Mutating a nanobody against a tail assembly chaperone protein

The target is a tail assembly chaperone protein, or possibly one domain of it: MKKTYAVKPKTEIELQFEDGKSINITFGAAAIQHLITDFDGGLSEALESEYTELCARIIYSGSVEHEPEMSFDKAKQIVSNLDLETLTSIIEDFTDSLGKEKKAEIKELQKKSMMEFVTKKSI

The starting nanobody, numbered sequentially like the target: EVQLVESGGGLVQAGGSLGLSCSASGLGLIPIYMGWYRQAPGKQREFVARISLSGRTDYADTVKGRFTISRDNAKNTVYLQMNSLKPEDTAVYYCSSTDILDDEYWGQGTLVTVSS

Folding the sequences together gives this model.
């Protein structure tokens, strides 16, 4: 039996700074994997965060393929200089880049986090 | 618990205006879309307006130019300004919220009656 998989281009955005430098952010499997592995609580905690925290995590994890010296502290500094419209547009673009399968995986992680919360509260 | 509570419904004369609001509380995830649907007696619920997190809007053709949707992200509140109201706009208006994972939440509805 032959299986066929569609290969689609990744969503990319570019942040340009006044000094002429730019940072490329790519929303692909590597970015998602980094969000899962590089933060305590993984993707579930990221999605429950305040807008600025979520945006910083998205920028950090989406830049790892092209910006090996990016850090979470640097991503937070970048976010502190964004207006609300840009910040929310980045979050929206990230959300639009997620596939149905990845969203289902995230929902399962969210259910696990809710079960852990309920158990902890009952003490 | 996620709760969406509509307000602002009531009786208004044709040609008049009415503002609806909807406050969301208990949200665990960011509401990517907030919007309004309506259902007239004996009819299916229909889309009215939707606004994304970044402010992108979409309207049903029957309300374009008369209705304006807006949102306040800090308050998780969505508004619907309805102008040039017609008797055909009479319906129960439902607030909706769609989170980052495509789960939908609905309010209880608020009745808008447009009299001639």
């Amino acid at each position: 039996m032959k299986k066929t998989y569609a290969v689609k281009p990744k969503t990319e955005i570019e942040l340009q700074f006044e000094d002429g430098k730019s940072i490329n952010i790519t929303f692909g499997a590597a970015a998602i994997q980094h969000l899962i592995t590089d933060f305590d609580g993984g993707l579930s905690e990221a999605l429950e965060s305040e807008y600025t925290e979520l945006c910083a995590r998205i920028i950090y994890s989406g830049s790892v393929e092209h910006e090996p010296e990016m850090s979470f502290d640097k991503a937070k500094q970048i976010v502190s200089n964004l207006d609300l419209e840009t910040l929310t547009s980045i979050i929206e673009d990230f959300t639009d880049s997620l596939g149905k399968e990845k969203k289902a995986e995230i929902k399962e992680l969210q259910k696990k986090s809710m079960m852990e919360f309920v158990t902890k509260k009952s003490i | 618990e996620v709760q969406l509570v509509e307000s602002g419904g009531g009786l208004v004369q044709a040609g008049g205006s009415l503002g609806l609001s909807c406050s969301a509380s208990g949200l665990g995830l960011i509401p990517i879309y907030m919007g309004w649907y309506r259902q007239a007696p004996g009819k299916q619920r229909e889309f009215v307006a939707r606004i994304s997190l970044s402010g992108r809007t979409d309207y049903a053709d029957t309300v374009k130019g008369r209705f304006t949707i807006s949102r306040d992200n800090a308050k998780n509140t969505v508004y619907l300004q309805m102008n040039s109201l017609k008797p055909e706009d009479t319906a129960v208006y439902y607030c909706s919220s769609t989170d980052i994972l495509d789960d939908e939440y609905w309010g209880q509805g608020t009745l808008v009656t447009v009299s001639s």

All structures and effects here are computed by a model, and none has been confirmed by experiment.

Mutant 1. The binder's Leu53, in CDR2, packs against the target's Tyr51, Thr88 and Ile91, and its backbone hydrogen-bonds to Glu92. What does an aromatic ring do here, in L53F? Prediction: Binding is impaired, and the parent sequence (the best design so far) stays. The model finds no reliable pose, leaving the cause unclear.

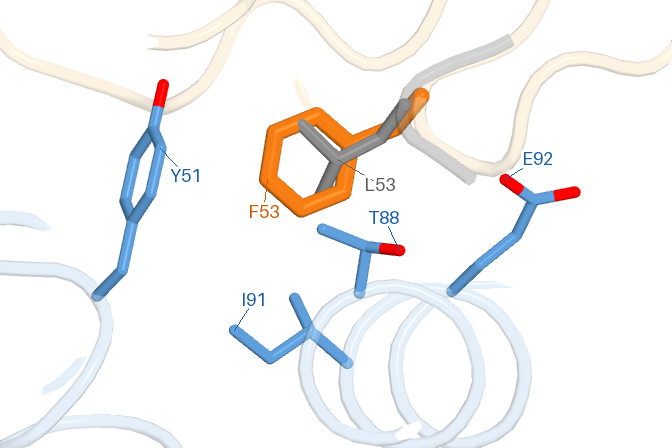
L53F beside target Tyr51, Thr88, Ile91 and Glu92, with the old side chain gray, the new one orange and target residues blue. In every panel, a dashed line is a polar contact in that particular model; the text counts only contacts that most of the models share.

Mutant 2. The binder's Ser52 hydrogen-bonds to target Glu92, while Ile100 in CDR3 rests on target Leu47 and Thr95. How does S52A/I100F fare? Prediction: Affinity is much lower, with no dependable pose. The missing hydroxyl or the bulkier ring could be responsible, but the pair cannot be separated.

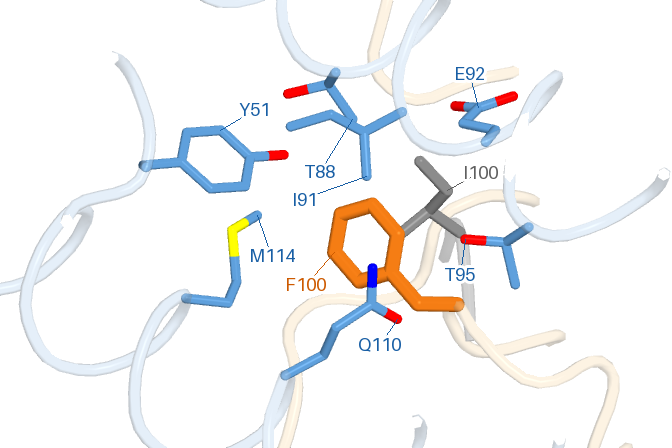
I100F with target residues including Ile91, Glu92 and Thr95.

Mutant 3. In CDR3, Leu101 packs against the target's Lys103, Ile106 and Lys107, and Asp102 forms a salt bridge with Lys103. What follows from L101N/D102S? Prediction: Computed binding goes down sharply, and the pose is uncertain. A hydrophobic side chain and a charge vanish together, so either may matter.

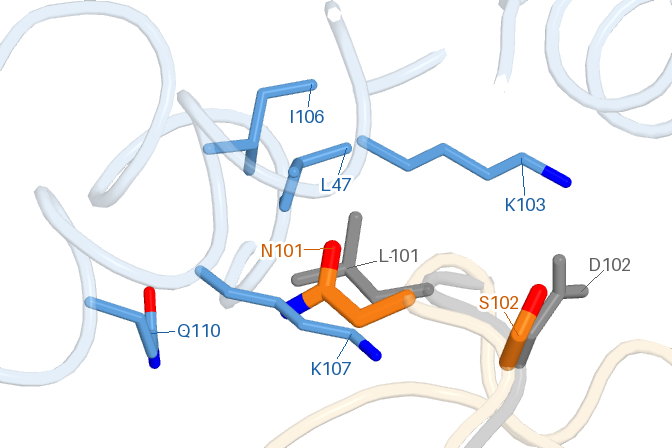
L101N/D102S laid onto the earlier pose, near target Lys103, Ile106 and Lys107.

Mutant 4. Arg56 in CDR2 makes a salt bridge with target Glu92. What happens with R56Y? Prediction: The mutation is computed to be strongly unfavorable. No convincing pose emerges, plausibly because neutral tyrosine cannot replace the charge pairing.

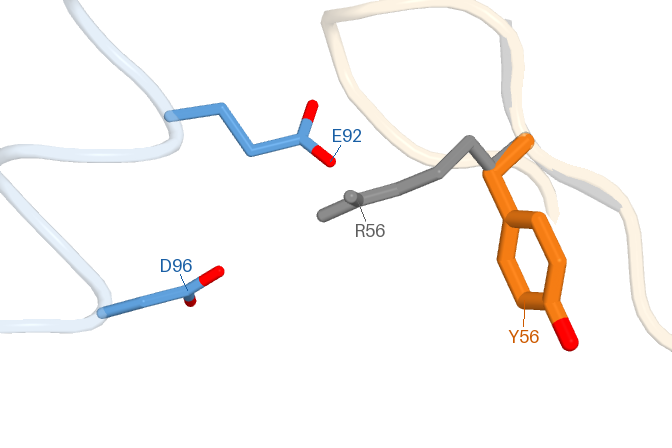
R56Y laid onto the earlier pose, near target Glu92 and Asp96.

Mutant 5. The binder's Ile30, in CDR1, lies against target Tyr51 and Leu54, whereas Thr57 in CDR2 has no lasting target contact. What is the effect of I30F/T57A? Prediction: This mutant is less likely to bind, and its placement is unresolved. The ring may crowd the hydrophobic patch, though Ala57 could also alter the loop.

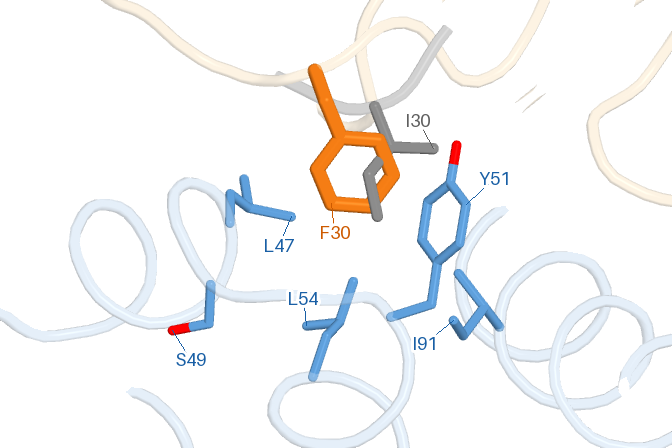
I30F near target Leu47, Tyr51, Leu54 and Ile91.

Mutant 6. Leu29 in CDR1 touches target Leu47, and Leu53 still sits on target Tyr51, Thr88 and Ile91. What comes of L29R/L53F? Prediction: Binding improves, and this becomes the parent sequence. Arg29 hydrogen-bonds to target Gln110, and Phe53 keeps the leucine's contacts. Binder Ile30 gains target Ile91, while framework Asn73 leaves target Tyr51. Since L53F alone was unfavorable, the difference points to Arg29, perhaps through its long polar reach.

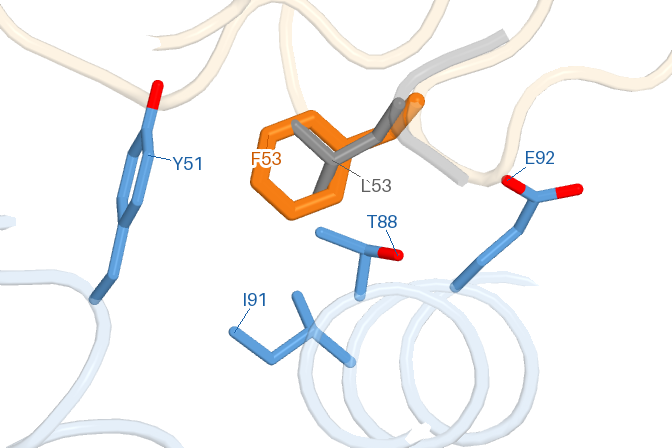
L53F, one of the two mutations, beside target Tyr51, Thr88, Ile91 and Glu92.

Mutant 7. Binder Leu101 now contacts target Leu47, Lys103, Ile106 and Lys107, with a backbone hydrogen bond to Lys107. How does L101T compare? Prediction: Affinity is far lower, and no pose is trustworthy. Threonine, like asparagine earlier, is probably too short and polar to cover Ile106 and the lysines' hydrocarbon stems.

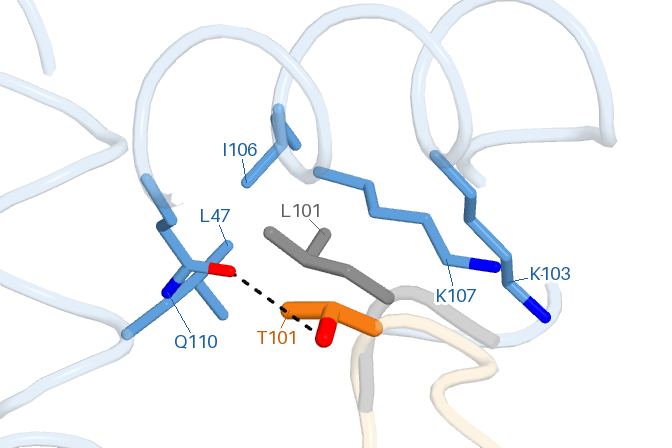
L101T among target Leu47, Lys103, Ile106 and Lys107.

Mutant 8. Ile32 in CDR1 packs against target Thr95. What does removing one carbon, in I32V, do? Prediction: Binding is greatly impaired. The model cannot place the binder with confidence, and that single contact does not explain so large an effect.

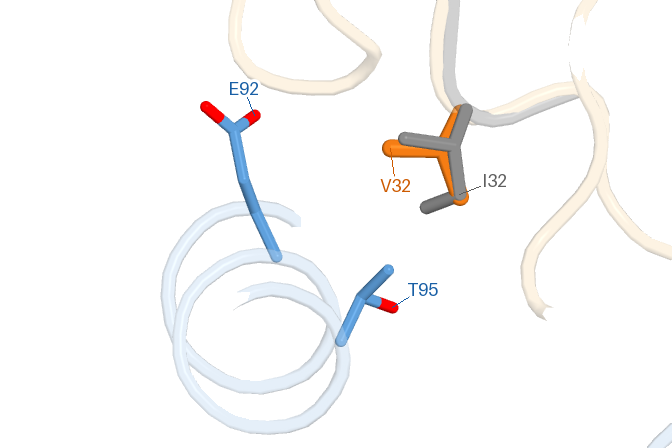
I32V beside target Glu92 and Thr95.

Mutant 9. Asp103 in CDR3 forms a salt bridge with target Lys107. How does the model judge D103H? Prediction: The mutant is much less likely to bind and lacks a settled pose. Histidine presumably fails to supply the negative charge that suits the lysine.

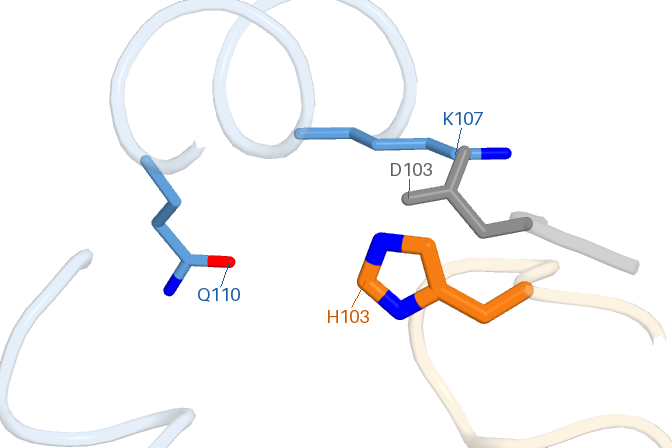
D103H near target Lys107 and Gln110.

Mutant 10. Tyr33 in CDR1 only grazes target Asp96. What about Y33I? Prediction: Computed binding goes down. Ile33 makes no steady contact. Binder Ile30 trades target Ile91 for Leu54 and a backbone hydrogen bond with Leu47, Asn73 regains target Tyr51, and Ser54 loses target Ser89. The tyrosine may therefore help position its neighbors.

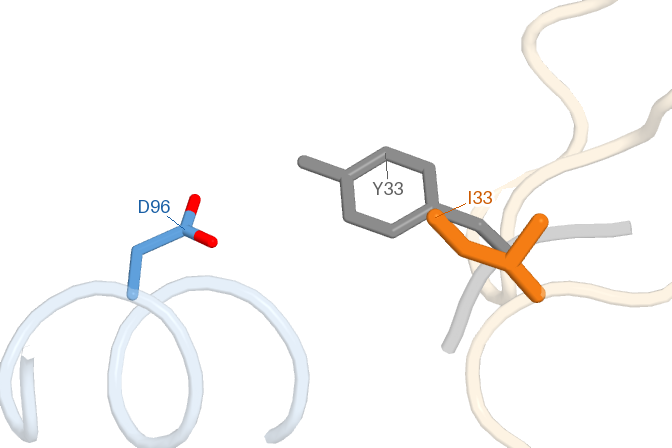
Y33I near target Asp96.

Mutant 11. Binder Ile32 rests on target Thr95, and Phe53 on target Tyr51, Thr88 and Ile91. Where does I32S/F53L lead? Prediction: Affinity is about the same, so the parent sequence stays. Ser32 loses steady contact, Leu53 keeps the ring's partners, and binder Ile30 moves from target Ile91 to Leu54. Packing on Thr95 from position 32 seems dispensable here, unless the two mutations offset each other.

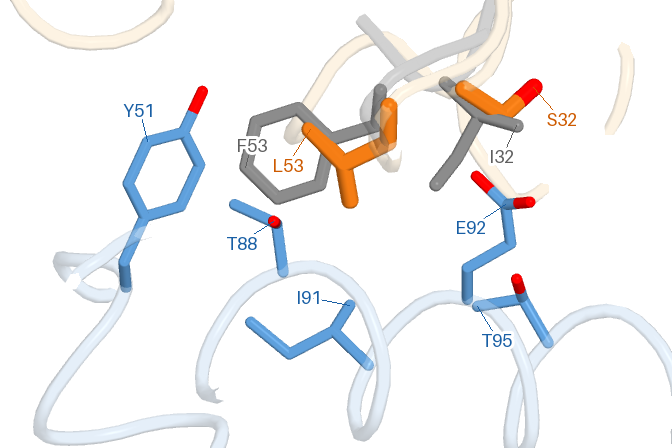
I32S/F53L with target Tyr51, Thr88, Ile91, Glu92 and Thr95.

Mutant 12. Gly28 in CDR1 scarcely reaches target Glu48. What does a long, charged side chain do, in G28K? Prediction: The mutation is computed to be favorable and is carried forward. Lys28 packs against Glu48, where opposite charges may help, although no salt bridge appears. Binder Arg29 swaps target Gln110 for Leu47, Ile32 gains target Glu92, and Ser54 leaves target Ser89.

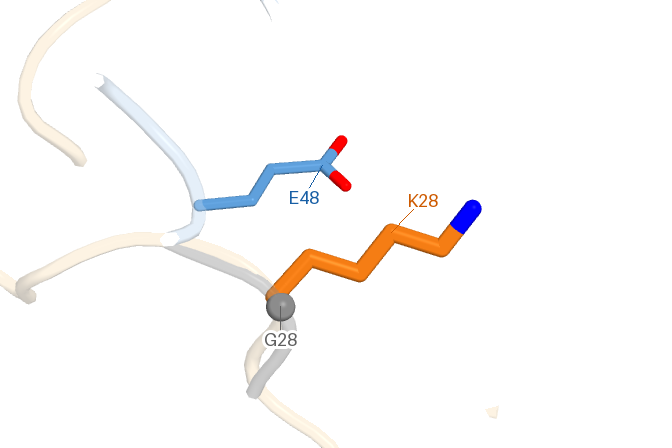
G28K beside target Glu48.

Mutant 13. The binder's Arg29 now lies against target Leu47. What results from R29G? Prediction: Computed binding drops steeply, with no clear pose. Glycine has no side chain to reach the target and may also loosen CDR1.

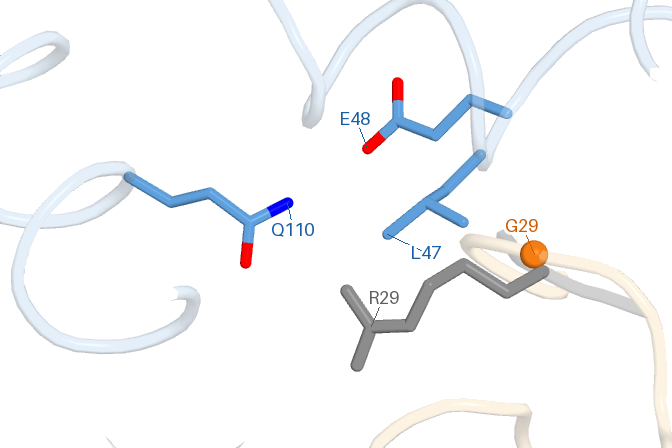
R29G near target Leu47, Glu48 and Gln110.

Mutant 14. Binder Ile32 touches target Glu92 and Thr95. How does its isomer behave, in I32L? Prediction: Binding is essentially unchanged, and the parent sequence is kept. Leu32 holds only Glu92, whose hydrogen bond with binder Ser52 gives way to one with Tyr33. Binder Arg29 returns from target Leu47 to Gln110, Phe53 gains target Leu84, and Ile30 loses target Ile91. These exchanges may cancel out.

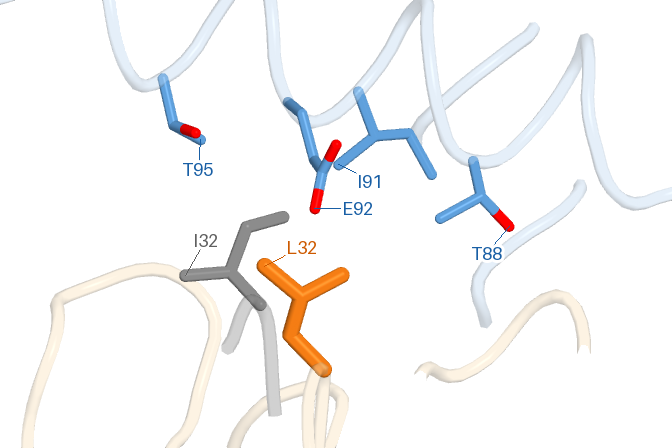
I32L near target Thr88, Ile91, Glu92 and Thr95.

Mutant 15. Ser54 in CDR2 packs against target Thr88 and Glu92, hydrogen-bonding to Glu92 through both backbone and side chain. What does S54L bring? Prediction: Affinity is much lower, and the model settles on no pose. Leucine lacks the hydroxyl and is probably too bulky so close to the target helix.

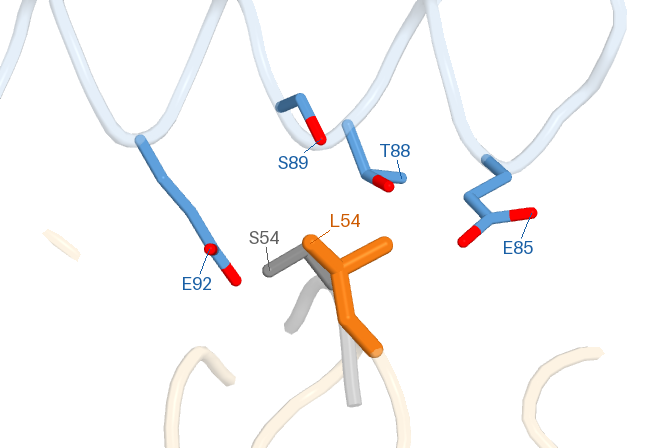
S54L near target Glu85, Thr88, Ser89 and Glu92.

Mutant 16. Binder Ser52 donates a hydrogen bond to target Glu92. What happens with an amide instead, in S52N? Prediction: The mutant is more likely to bind and becomes the parent sequence. Asn52 only brushes Thr88 and Glu92, but the pose shifts. Binder Phe53 and Ser54 reach target Leu84, and Arg29 trades target Leu47 for Gln110, while Ile30 loses target Ile91 and Ile32 loses target Thr95. The benefit probably comes from this repositioning.

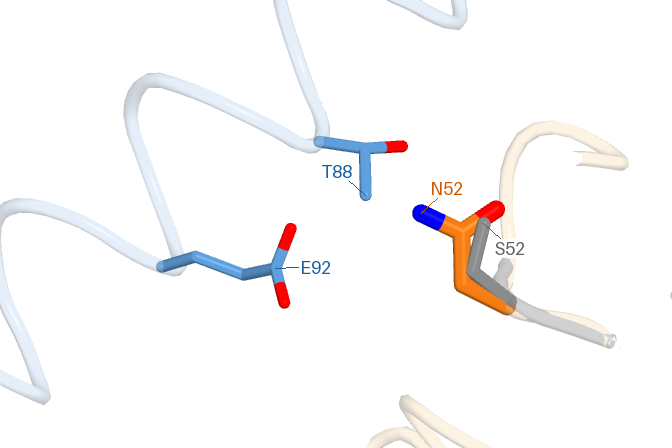
S52N near target Thr88 and Glu92, with the old binder laid onto the new pose.

Mutant 17. The binder's Phe53 now sits against target Tyr51 and Leu84. What does the reversion F53L do? Prediction: Computed binding holds about level, so Phe53 stays. Leu53 keeps both partners and adds target Thr88, suggesting that either hydrophobic side chain serves in this pose.

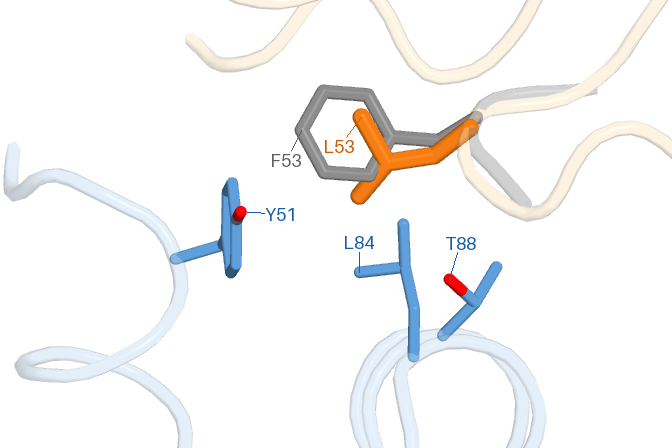
F53L beside target Tyr51, Leu84 and Thr88.

Mutant 18. Binder Arg29 packs against target Lys107 and hydrogen-bonds to Gln110. What is the effect of reversing its charge, in R29D? Prediction: The mutation is computed to be highly unfavorable, leaving no credible pose. Aspartate is probably too short to bond with Gln110 and may be repelled by target Glu48.

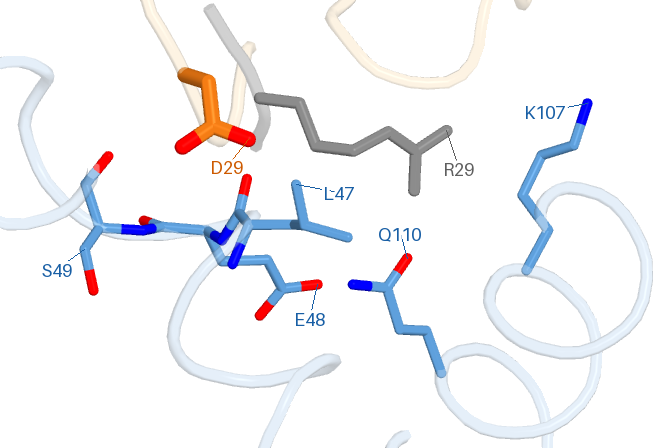
R29D laid onto the earlier pose, near target Glu48, Lys107 and Gln110.

The best design is mutant 16, which carries G28K/L29R/S52N/L53F and has a confidently modelled interface and far higher predicted affinity than the start: EVQLVESGGGLVQAGGSLGLSCSASGLKRIPIYMGWYRQAPGKQREFVARINFSGRTDYADTVKGRFTISRDNAKNTVYLQMNSLKPEDTAVYYCSSTDILDDEYWGQGTLVTVSS

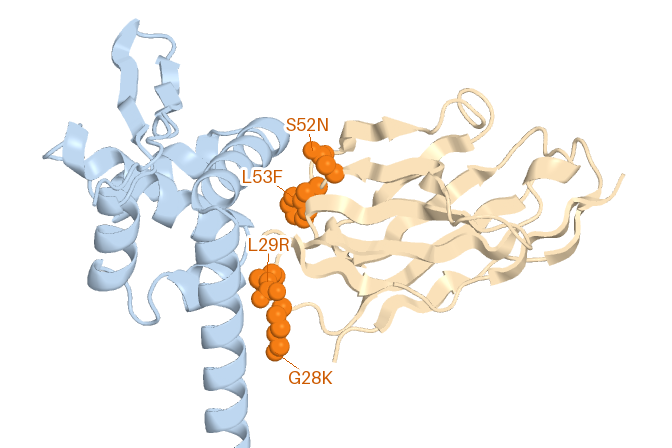
The final complex, target pale blue and binder pale orange, with side chains that differ from the start as orange spheres.

The predictions favor a CDR3 that matches the target's lysine-rich helix: hydrophobic Leu101 against Leu47, Lys103, Ile106 and Lys107, with Asp102 and Asp103 pairing with Lys103 and Lys107. Beside them, binder Ile100 covers target Thr95. In CDR1, they favor a long, positive Arg29 reaching target Gln110, and Ile30 on target Tyr51. In CDR2, they favor phenylalanine or leucine at 53 against target Tyr51 and Leu84, and a small, polar Ser54 against target Leu84, Glu85 and Thr88. Binder Lys28, Tyr33, Asn52 and Arg56 each did better than the alternative compared with them, though none makes a firm contact in the final pose.

The model disfavors short polar residues at binder position 101, loss of charge at 56 or 103, bulk at 54, and glycine or aspartate at 29. Position 32, against target Glu92, follows no simple size rule: leucine is tolerated, as is serine alongside F53L, yet valine is not.